Scientist: How can a binder cover exposed hydrophobic side chains on helices while also satisfying the polar and charged groups beside them? That is the problem at this site on DNA sulfur modification protein DndE.

The target is: MHLNKIKLTKDASDRLKQLKARTGLTPNILSRIGFCMSLSDPAIPDPGEYPEEDREFNRYTLLGEWDALYVAMLRQRMLNDELPDDAVEVDYFRAHLNRGVIALSRQVKSIADLASLAIT

The starting nanobody is: QVQLQESGGGLVQAGGSLRLSCTASGRTSSIDIMGWFRQAPGKEREFVATVLWSNGRTDYADSVKGRFTISRDNAKNTVYLQMNSLKPEDTAVYYCAAFSYYVTPGGAPLAYWGQGTQVTVSS

Structure prediction before any mutation:
């Protein structure tokens, strides 16, 4: 995956702003948490539901030193979903990122809620 | 909380084979994926192979497909990397990794790394 920029929907961007206000965590940290929540959700996200509208991340700052791990997680998920050979990794990265931020926003109203999610 | 111990590295001539192993101990119940990454001098750590712990599904980097095989032994909490048809460009420190879809509240993934084992393939 070589794309350096990833854009969110307007809805996900707004929710990320609300999450920052609720938790005090940066958008990058919140997005990483949301991405992993989406990877754990058995439903397959549809990239067509998540147009590139608003907030843009630089991939280097979004994934940081764990870039290879996040890509490995995504690849395993896409294989487990049995996606067609022509499925584009960056589209599914964006889909999981958006879906994850939305799911995180629904579950987390304060930093205490977040601690419950990261039990390990 | 999870310790990983690699073994099996060494020096081998091009075309040869090596088998790496990695045993996980400690609180292993939270681990979703185990696998191998490698790092050559002056290069970034790169993906080699992973296995999904729940069902054994495997993934490989294009550069190693058909030559490397990852396998697991759940009873021993161990993964293996069988490396065949080795090439000089496979020379690197190989790291076992165990990681989870969960991320800590600080944004770091829940991931554990071995100390690394050197694999050197002479031409």

Colleague: All structures and outcomes here are computed, not measured. Numbering is sequential along each chain, not by an antibody scheme. Edited residues are the binder's, and the partners they touch are the target's.

Scientist: What does Arg57Tyr/Tyr101Ser do?

Colleague: Arg57 in CDR2 hydrogen-bonds with Gln76 and the Leu79 backbone, while Tyr101 in CDR3 rests against Leu39 and Met73. Predicted affinity falls sharply, and no reliable pose emerges. Either edit could be responsible. The starting design remains our reference, the best so far.

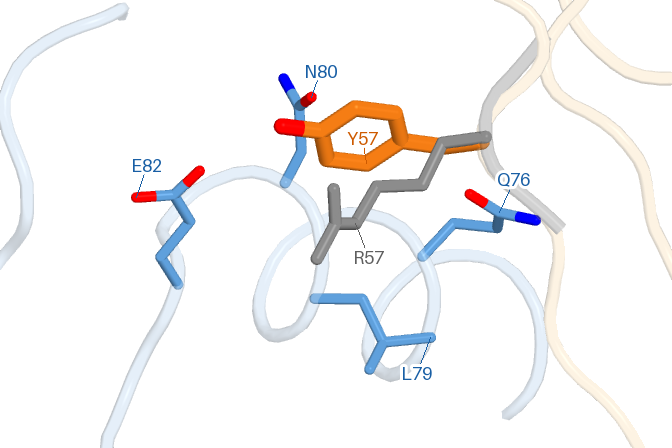
Arg57Tyr overlaid on the reference pose near Gln76, Leu79 and Asn80, with the old side chain gray, the new orange and target residues blue. These views use one predicted model apiece and draw its polar contacts as dashes; the text follows the consensus of the predictions, so the two can differ.

Scientist: And Asn55Ile/Asp59Glu, in CDR2?

Colleague: Asn55 hydrogen-bonds to Asn80, and Asp59 forms a salt bridge with Arg75. The pair is predicted to impair binding severely, leaving the pose uncertain. Isoleucine's side chain cannot hydrogen-bond, and glutamate may overreach, but their effects cannot be separated.

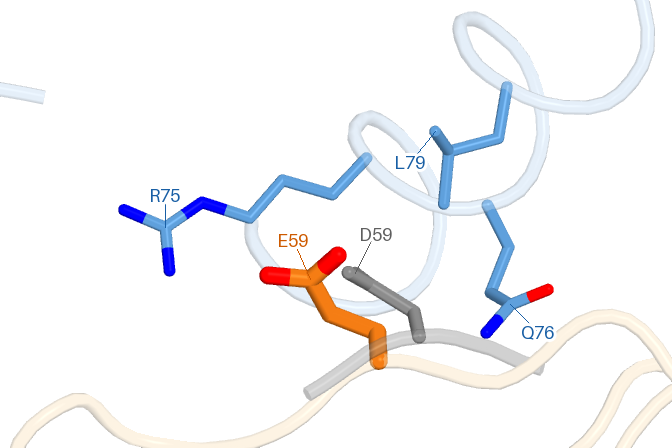
Asp59Glu beside target Arg75, Gln76 and Leu79.

Scientist: What about Phe99Leu/Pro109Lys, in CDR3?

Colleague: Phe99 covers Leu69 and Met73; Pro109 meets Trp66 and Leu69. Predicted affinity falls steeply, with no dependable placement. A smaller side chain and a new charge may together suit this hydrophobic patch poorly.

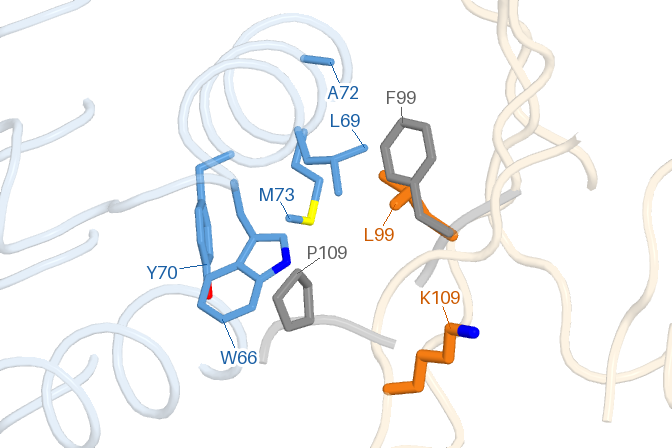
Phe99Leu/Pro109Lys overlaid on the reference pose near target Trp66, Leu69 and Met73.

Scientist: How does Asn55Glu/Pro109Leu fare?

Colleague: It replaces the same partner of Asn80 and the proline against Trp66 and Leu69. Predicted affinity falls far below the reference. Without a trustworthy pose, contacts cannot say why.

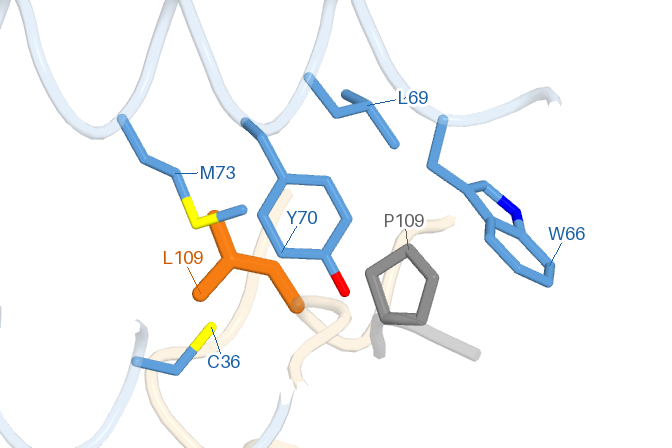
Pro109Leu overlaid on the reference pose near target Trp66, Leu69 and Tyr70.

Scientist: And Gly106Ser alone?

Colleague: Gly106, in CDR3, only grazes Ile29. Predicted affinity is essentially unchanged. Serine is just as peripheral, and the reference stays.

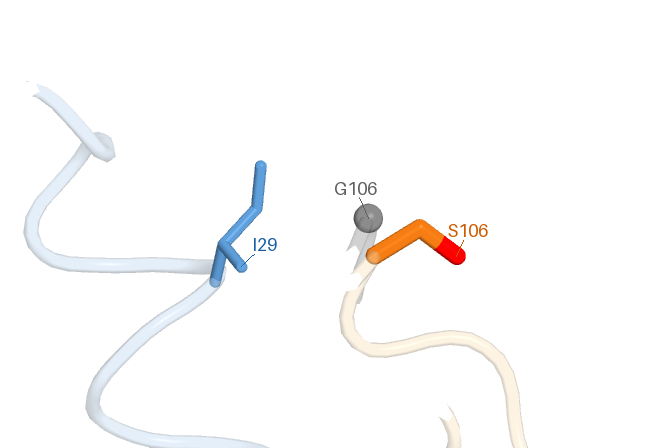
Gly106Ser near target Ile29.

Scientist: What happens with Arg57Lys/Tyr102Arg?

Colleague: Besides its hydrogen bonds, Arg57 lies against Leu79 and Asn80; Tyr102 in CDR3 brushes Leu117 and Thr120. This design is predicted to improve binding and becomes the reference. Lys57 keeps the hydrogen bonds and gains a salt bridge with Glu82, while Arg102 bonds to the Thr120 backbone. Either new polar contact could contribute, although binder Lys65 now sits near the similarly charged target Arg75.

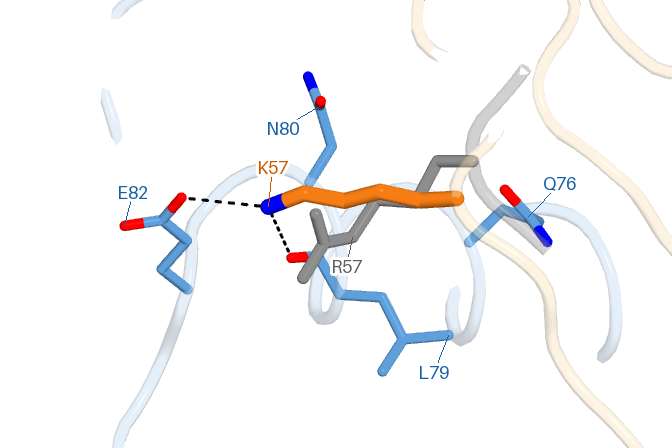
Arg57Lys among target Gln76, Leu79, Asn80 and Glu82.

Scientist: What does Gly106Ser do on this background?

Colleague: Here Gly106 lightly touches Ile29 and Arg32. Predicted affinity rises, and the edit is carried forward. Serine adds no direct contact, but binder Phe99 reaches Ala72, binder Tyr101 bonds to the Arg77 backbone, and binder Val103 meets Met37. The close approach of like charges also disappears. The benefit seems indirect and dependent on background, perhaps through loop shape.

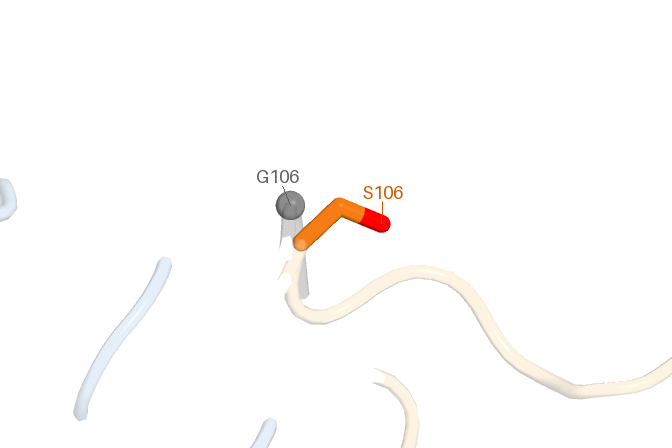
Gly106Ser, with no target residue close enough to draw.

Scientist: And Leu52Arg/Val103Ser?

Colleague: Leu52 in CDR2 leans on Asn80, and Val103 in CDR3 contacts target Ile33, Cys36 and Met37. Together the edits are predicted to improve binding, giving a new reference. Arg52 stays against Asn80 and adds a hydrogen bond, Ser103 keeps only Cys36, and binder Tyr101 settles against Arg77. A polar partner for the Asn80 amide plausibly helps, though neither edit is isolated.

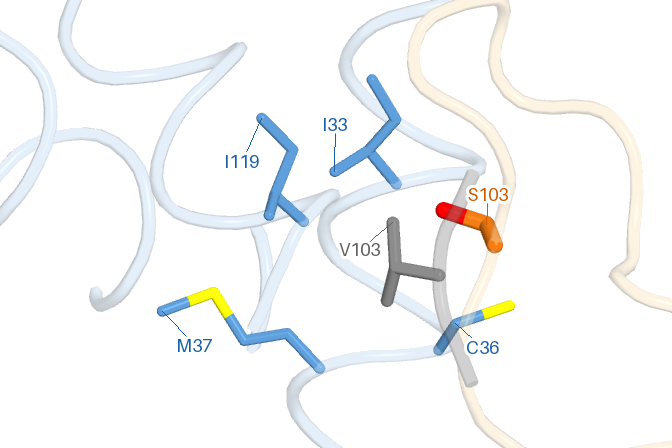
Val103Ser near target Ile33, Cys36 and Met37.

Scientist: What about Thr58Gly?

Colleague: Thr58, in CDR2, skims Gln76 and Leu79. Predicted affinity holds steady, so the reference stands. Glycine is equally marginal, suggesting that this side chain contributes little.

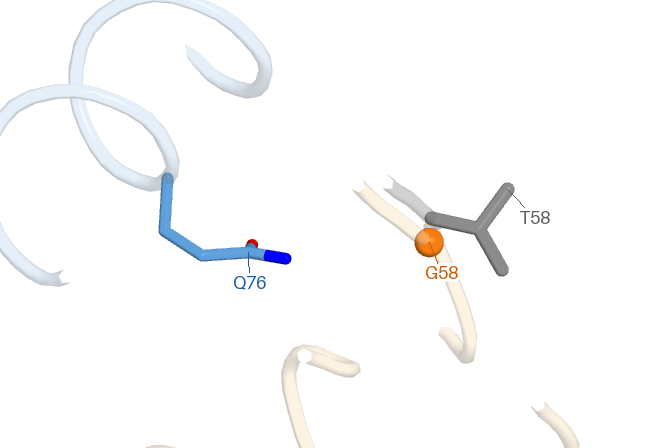
Thr58Gly near target Gln76.

Scientist: How about Gly107Glu/Ala111Val, in CDR3?

Colleague: The Gly107 backbone hydrogen-bonds to Arg32 and Tyr70, while Ala111 hardly reaches Leu69. Predicted affinity falls. Val111 gains contact with Trp66 and Leu69, but Glu107 finds no stable partner. Losing glycine's bonds may outweigh the added packing.

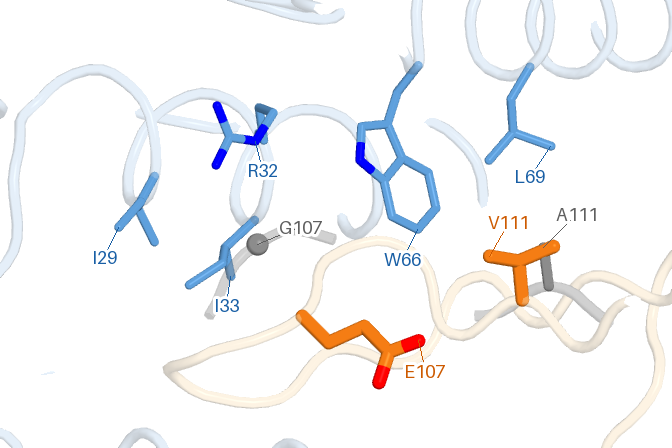
Gly107Glu/Ala111Val with target Arg32, Trp66 and Leu69.

Scientist: And Tyr101Asn?

Colleague: Tyr101 lies against Leu39, Met73 and Arg77, bonding to the backbones of the latter two. Predicted binding is about the same, and tyrosine is retained. Asparagine touches Leu39 and bonds to its backbone, which may compensate for the missing ring.

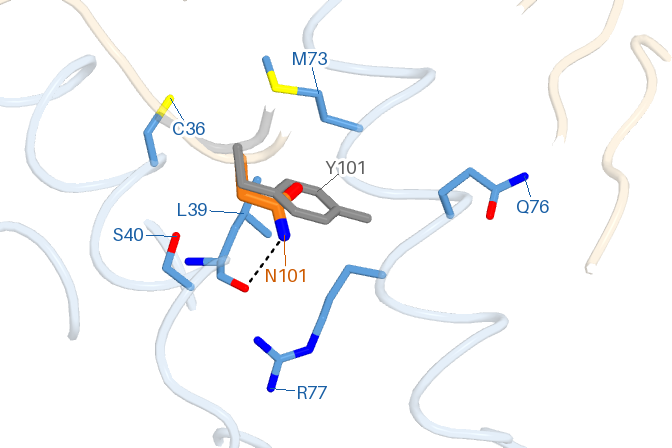
Tyr101Asn among target Leu39, Met73 and Arg77.

Scientist: What comes of Arg102Lys/Pro105Thr?

Colleague: In the current reference, Arg102 only brushes Cys36, Ser40 and Thr120, and nearby Pro105 sits on Ala118. Predicted affinity stays level, and neither edit is kept. Lys102 meets Ile119 and Thr105 still covers Ala118, so both positions appear somewhat tolerant.

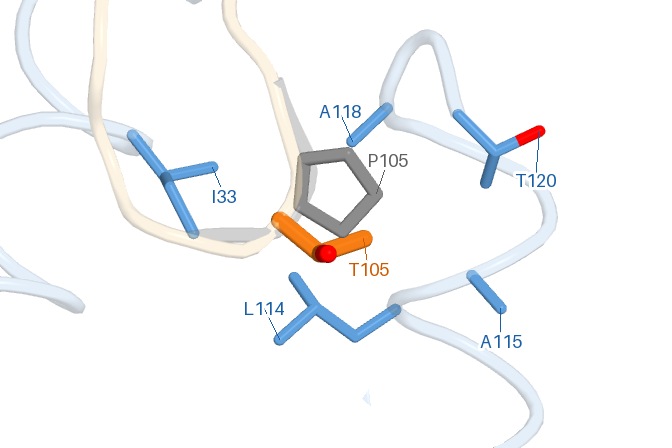
Pro105Thr near target Leu114, Ala115 and Ala118.

Scientist: And Val51Leu/Gly107Ala?

Colleague: Val51 in CDR2 scarcely contacts Gln76; Gly107 has its backbone bonds to Arg32 and Tyr70. The design is predicted to impair binding. Leu51 remains peripheral, while Ala107 exchanges those bonds for contact with target Ile29 and Ile33. Even a methyl group may displace this backbone, though the other edit cannot be excluded.

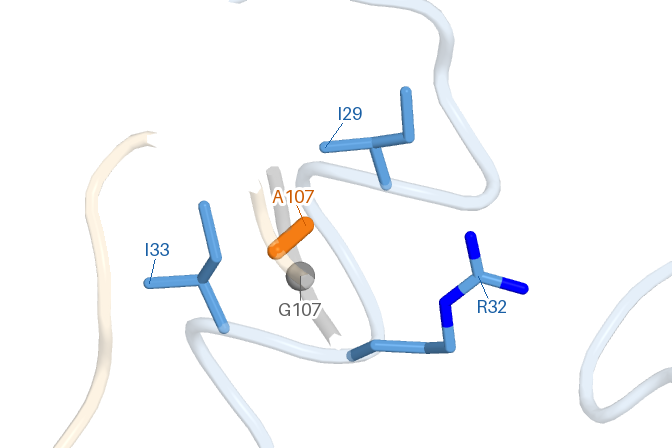
Gly107Ala beside target Ile29, Arg32 and Ile33.

Scientist: What does Phe99Trp do?

Colleague: Phe99 rests on Leu69 and Met73. With tryptophan, predicted affinity falls. The larger ring keeps both partners and adds Ala72, but binder Tyr101 loses its packing against Arg77. The bulk may disturb the neighboring fit; the contacts give no firm explanation.

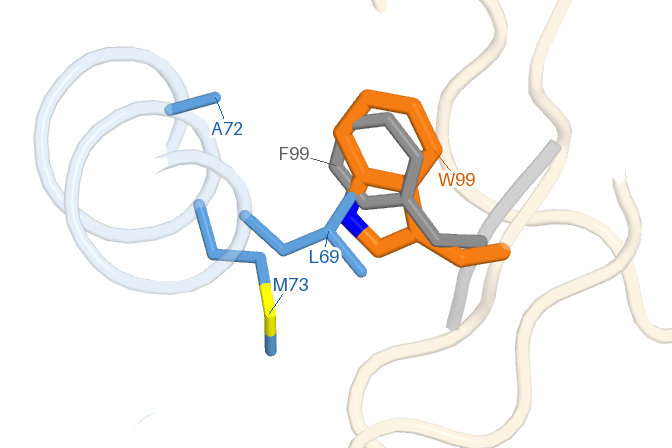
Phe99Trp against target Leu69, Ala72 and Met73.

Scientist: How does Thr50Ile/Thr104Arg fare?

Colleague: Thr50 in CDR2 hydrogen-bonds to Gln76 through both backbone and side chain, whereas Thr104 in CDR3 just grazes target Ile33. Predicted affinity falls sharply. Ile50 touches Ala72 and Gln76 without those bonds, the bond from binder Asn55 to Asn80 goes too, and Arg104 stays marginal. Leaving the Gln76 amide without its partner is a plausible cause, although the edits come together.

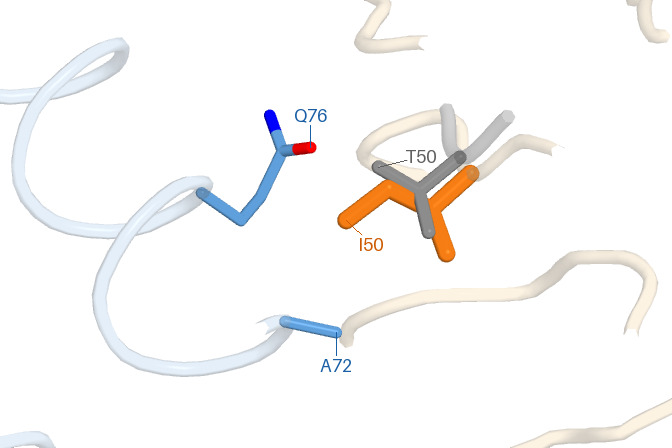
Thr50Ile beside target Ala72 and Gln76.

Scientist: And Pro109Leu by itself?

Colleague: Pro109 now nestles against Trp66, Leu69 and Tyr70. The edit is predicted to impair binding greatly. Leucine trades Trp66 for Met73, and binder Tyr101 loses its bonds to the target backbone. Proline's compact, rigid ring probably both fits the patch and shapes CDR3, consistent with the earlier designs that replace it.

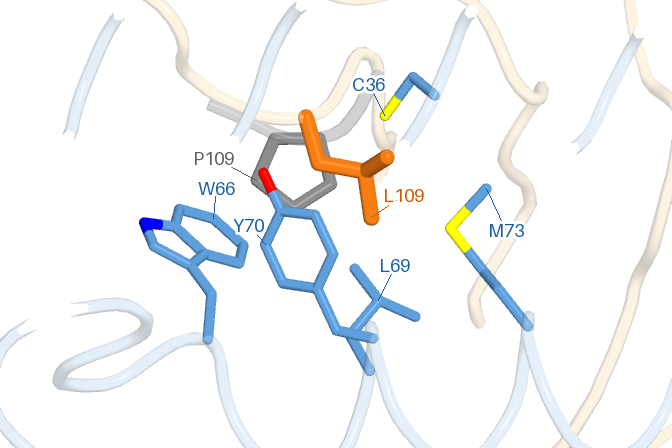
Pro109Leu among target Trp66, Leu69, Tyr70 and Met73.

Scientist: What about Gly107Trp?

Colleague: Gly107 offers only its backbone to Arg32 and Tyr70. Predicted affinity falls steeply. Tryptophan lies against target Ile29 and Ile33 without the hydrogen bonds, the pose shifts, and binder Ser103 leaves Cys36. Every replacement tried here loses those bonds, suggesting that the close approach needs glycine.

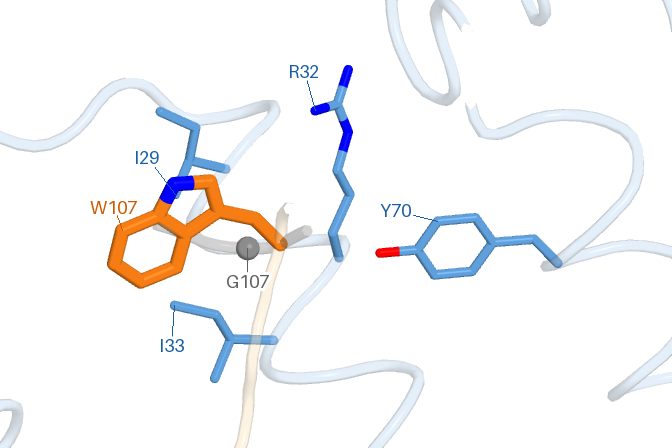
Gly107Trp near target Ile29, Arg32, Ile33 and Tyr70.

Scientist: Which design is best overall?

Colleague: The one carrying Leu52Arg/Arg57Lys/Tyr102Arg/Val103Ser/Gly106Ser. Its predicted affinity rises far above the start, with moderate confidence in the modelled interface.

Its sequence is: QVQLQESGGGLVQAGGSLRLSCTASGRTSSIDIMGWFRQAPGKEREFVATVRWSNGKTDYADSVKGRFTISRDNAKNTVYLQMNSLKPEDTAVYYCAAFSYRSTPSGAPLAYWGQGTQVTVSS

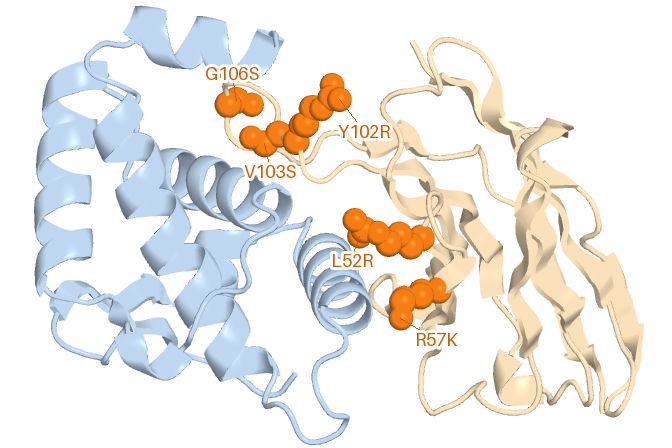
The whole final complex, with the target pale blue, the binder pale orange and side chains that differ from the start as orange spheres.

Scientist: So what does this target want from a binder?

Colleague: The predictions favor a polar CDR2: Thr50 hydrogen-bonding to target Gln76, Arg52 and Asn55 to target Asn80, and Lys57 and Asp59 pairing with target Glu82 and Arg75, respectively. In CDR3 they favor closely fitting rings, Phe99 and Pro109, over the target's hydrophobic Trp66, Leu69 and Met73. Binder Gly107 brings its backbone to target Arg32 and Tyr70, and binder Ser106 helps in some surroundings.

Binder positions 58, 101, 102 and 105 tolerate at least some change. The predictions argue against adding a side chain at 107, replacing Pro109, enlarging Phe99, or trading CDR2 hydrogen bonds for hydrophobic contact.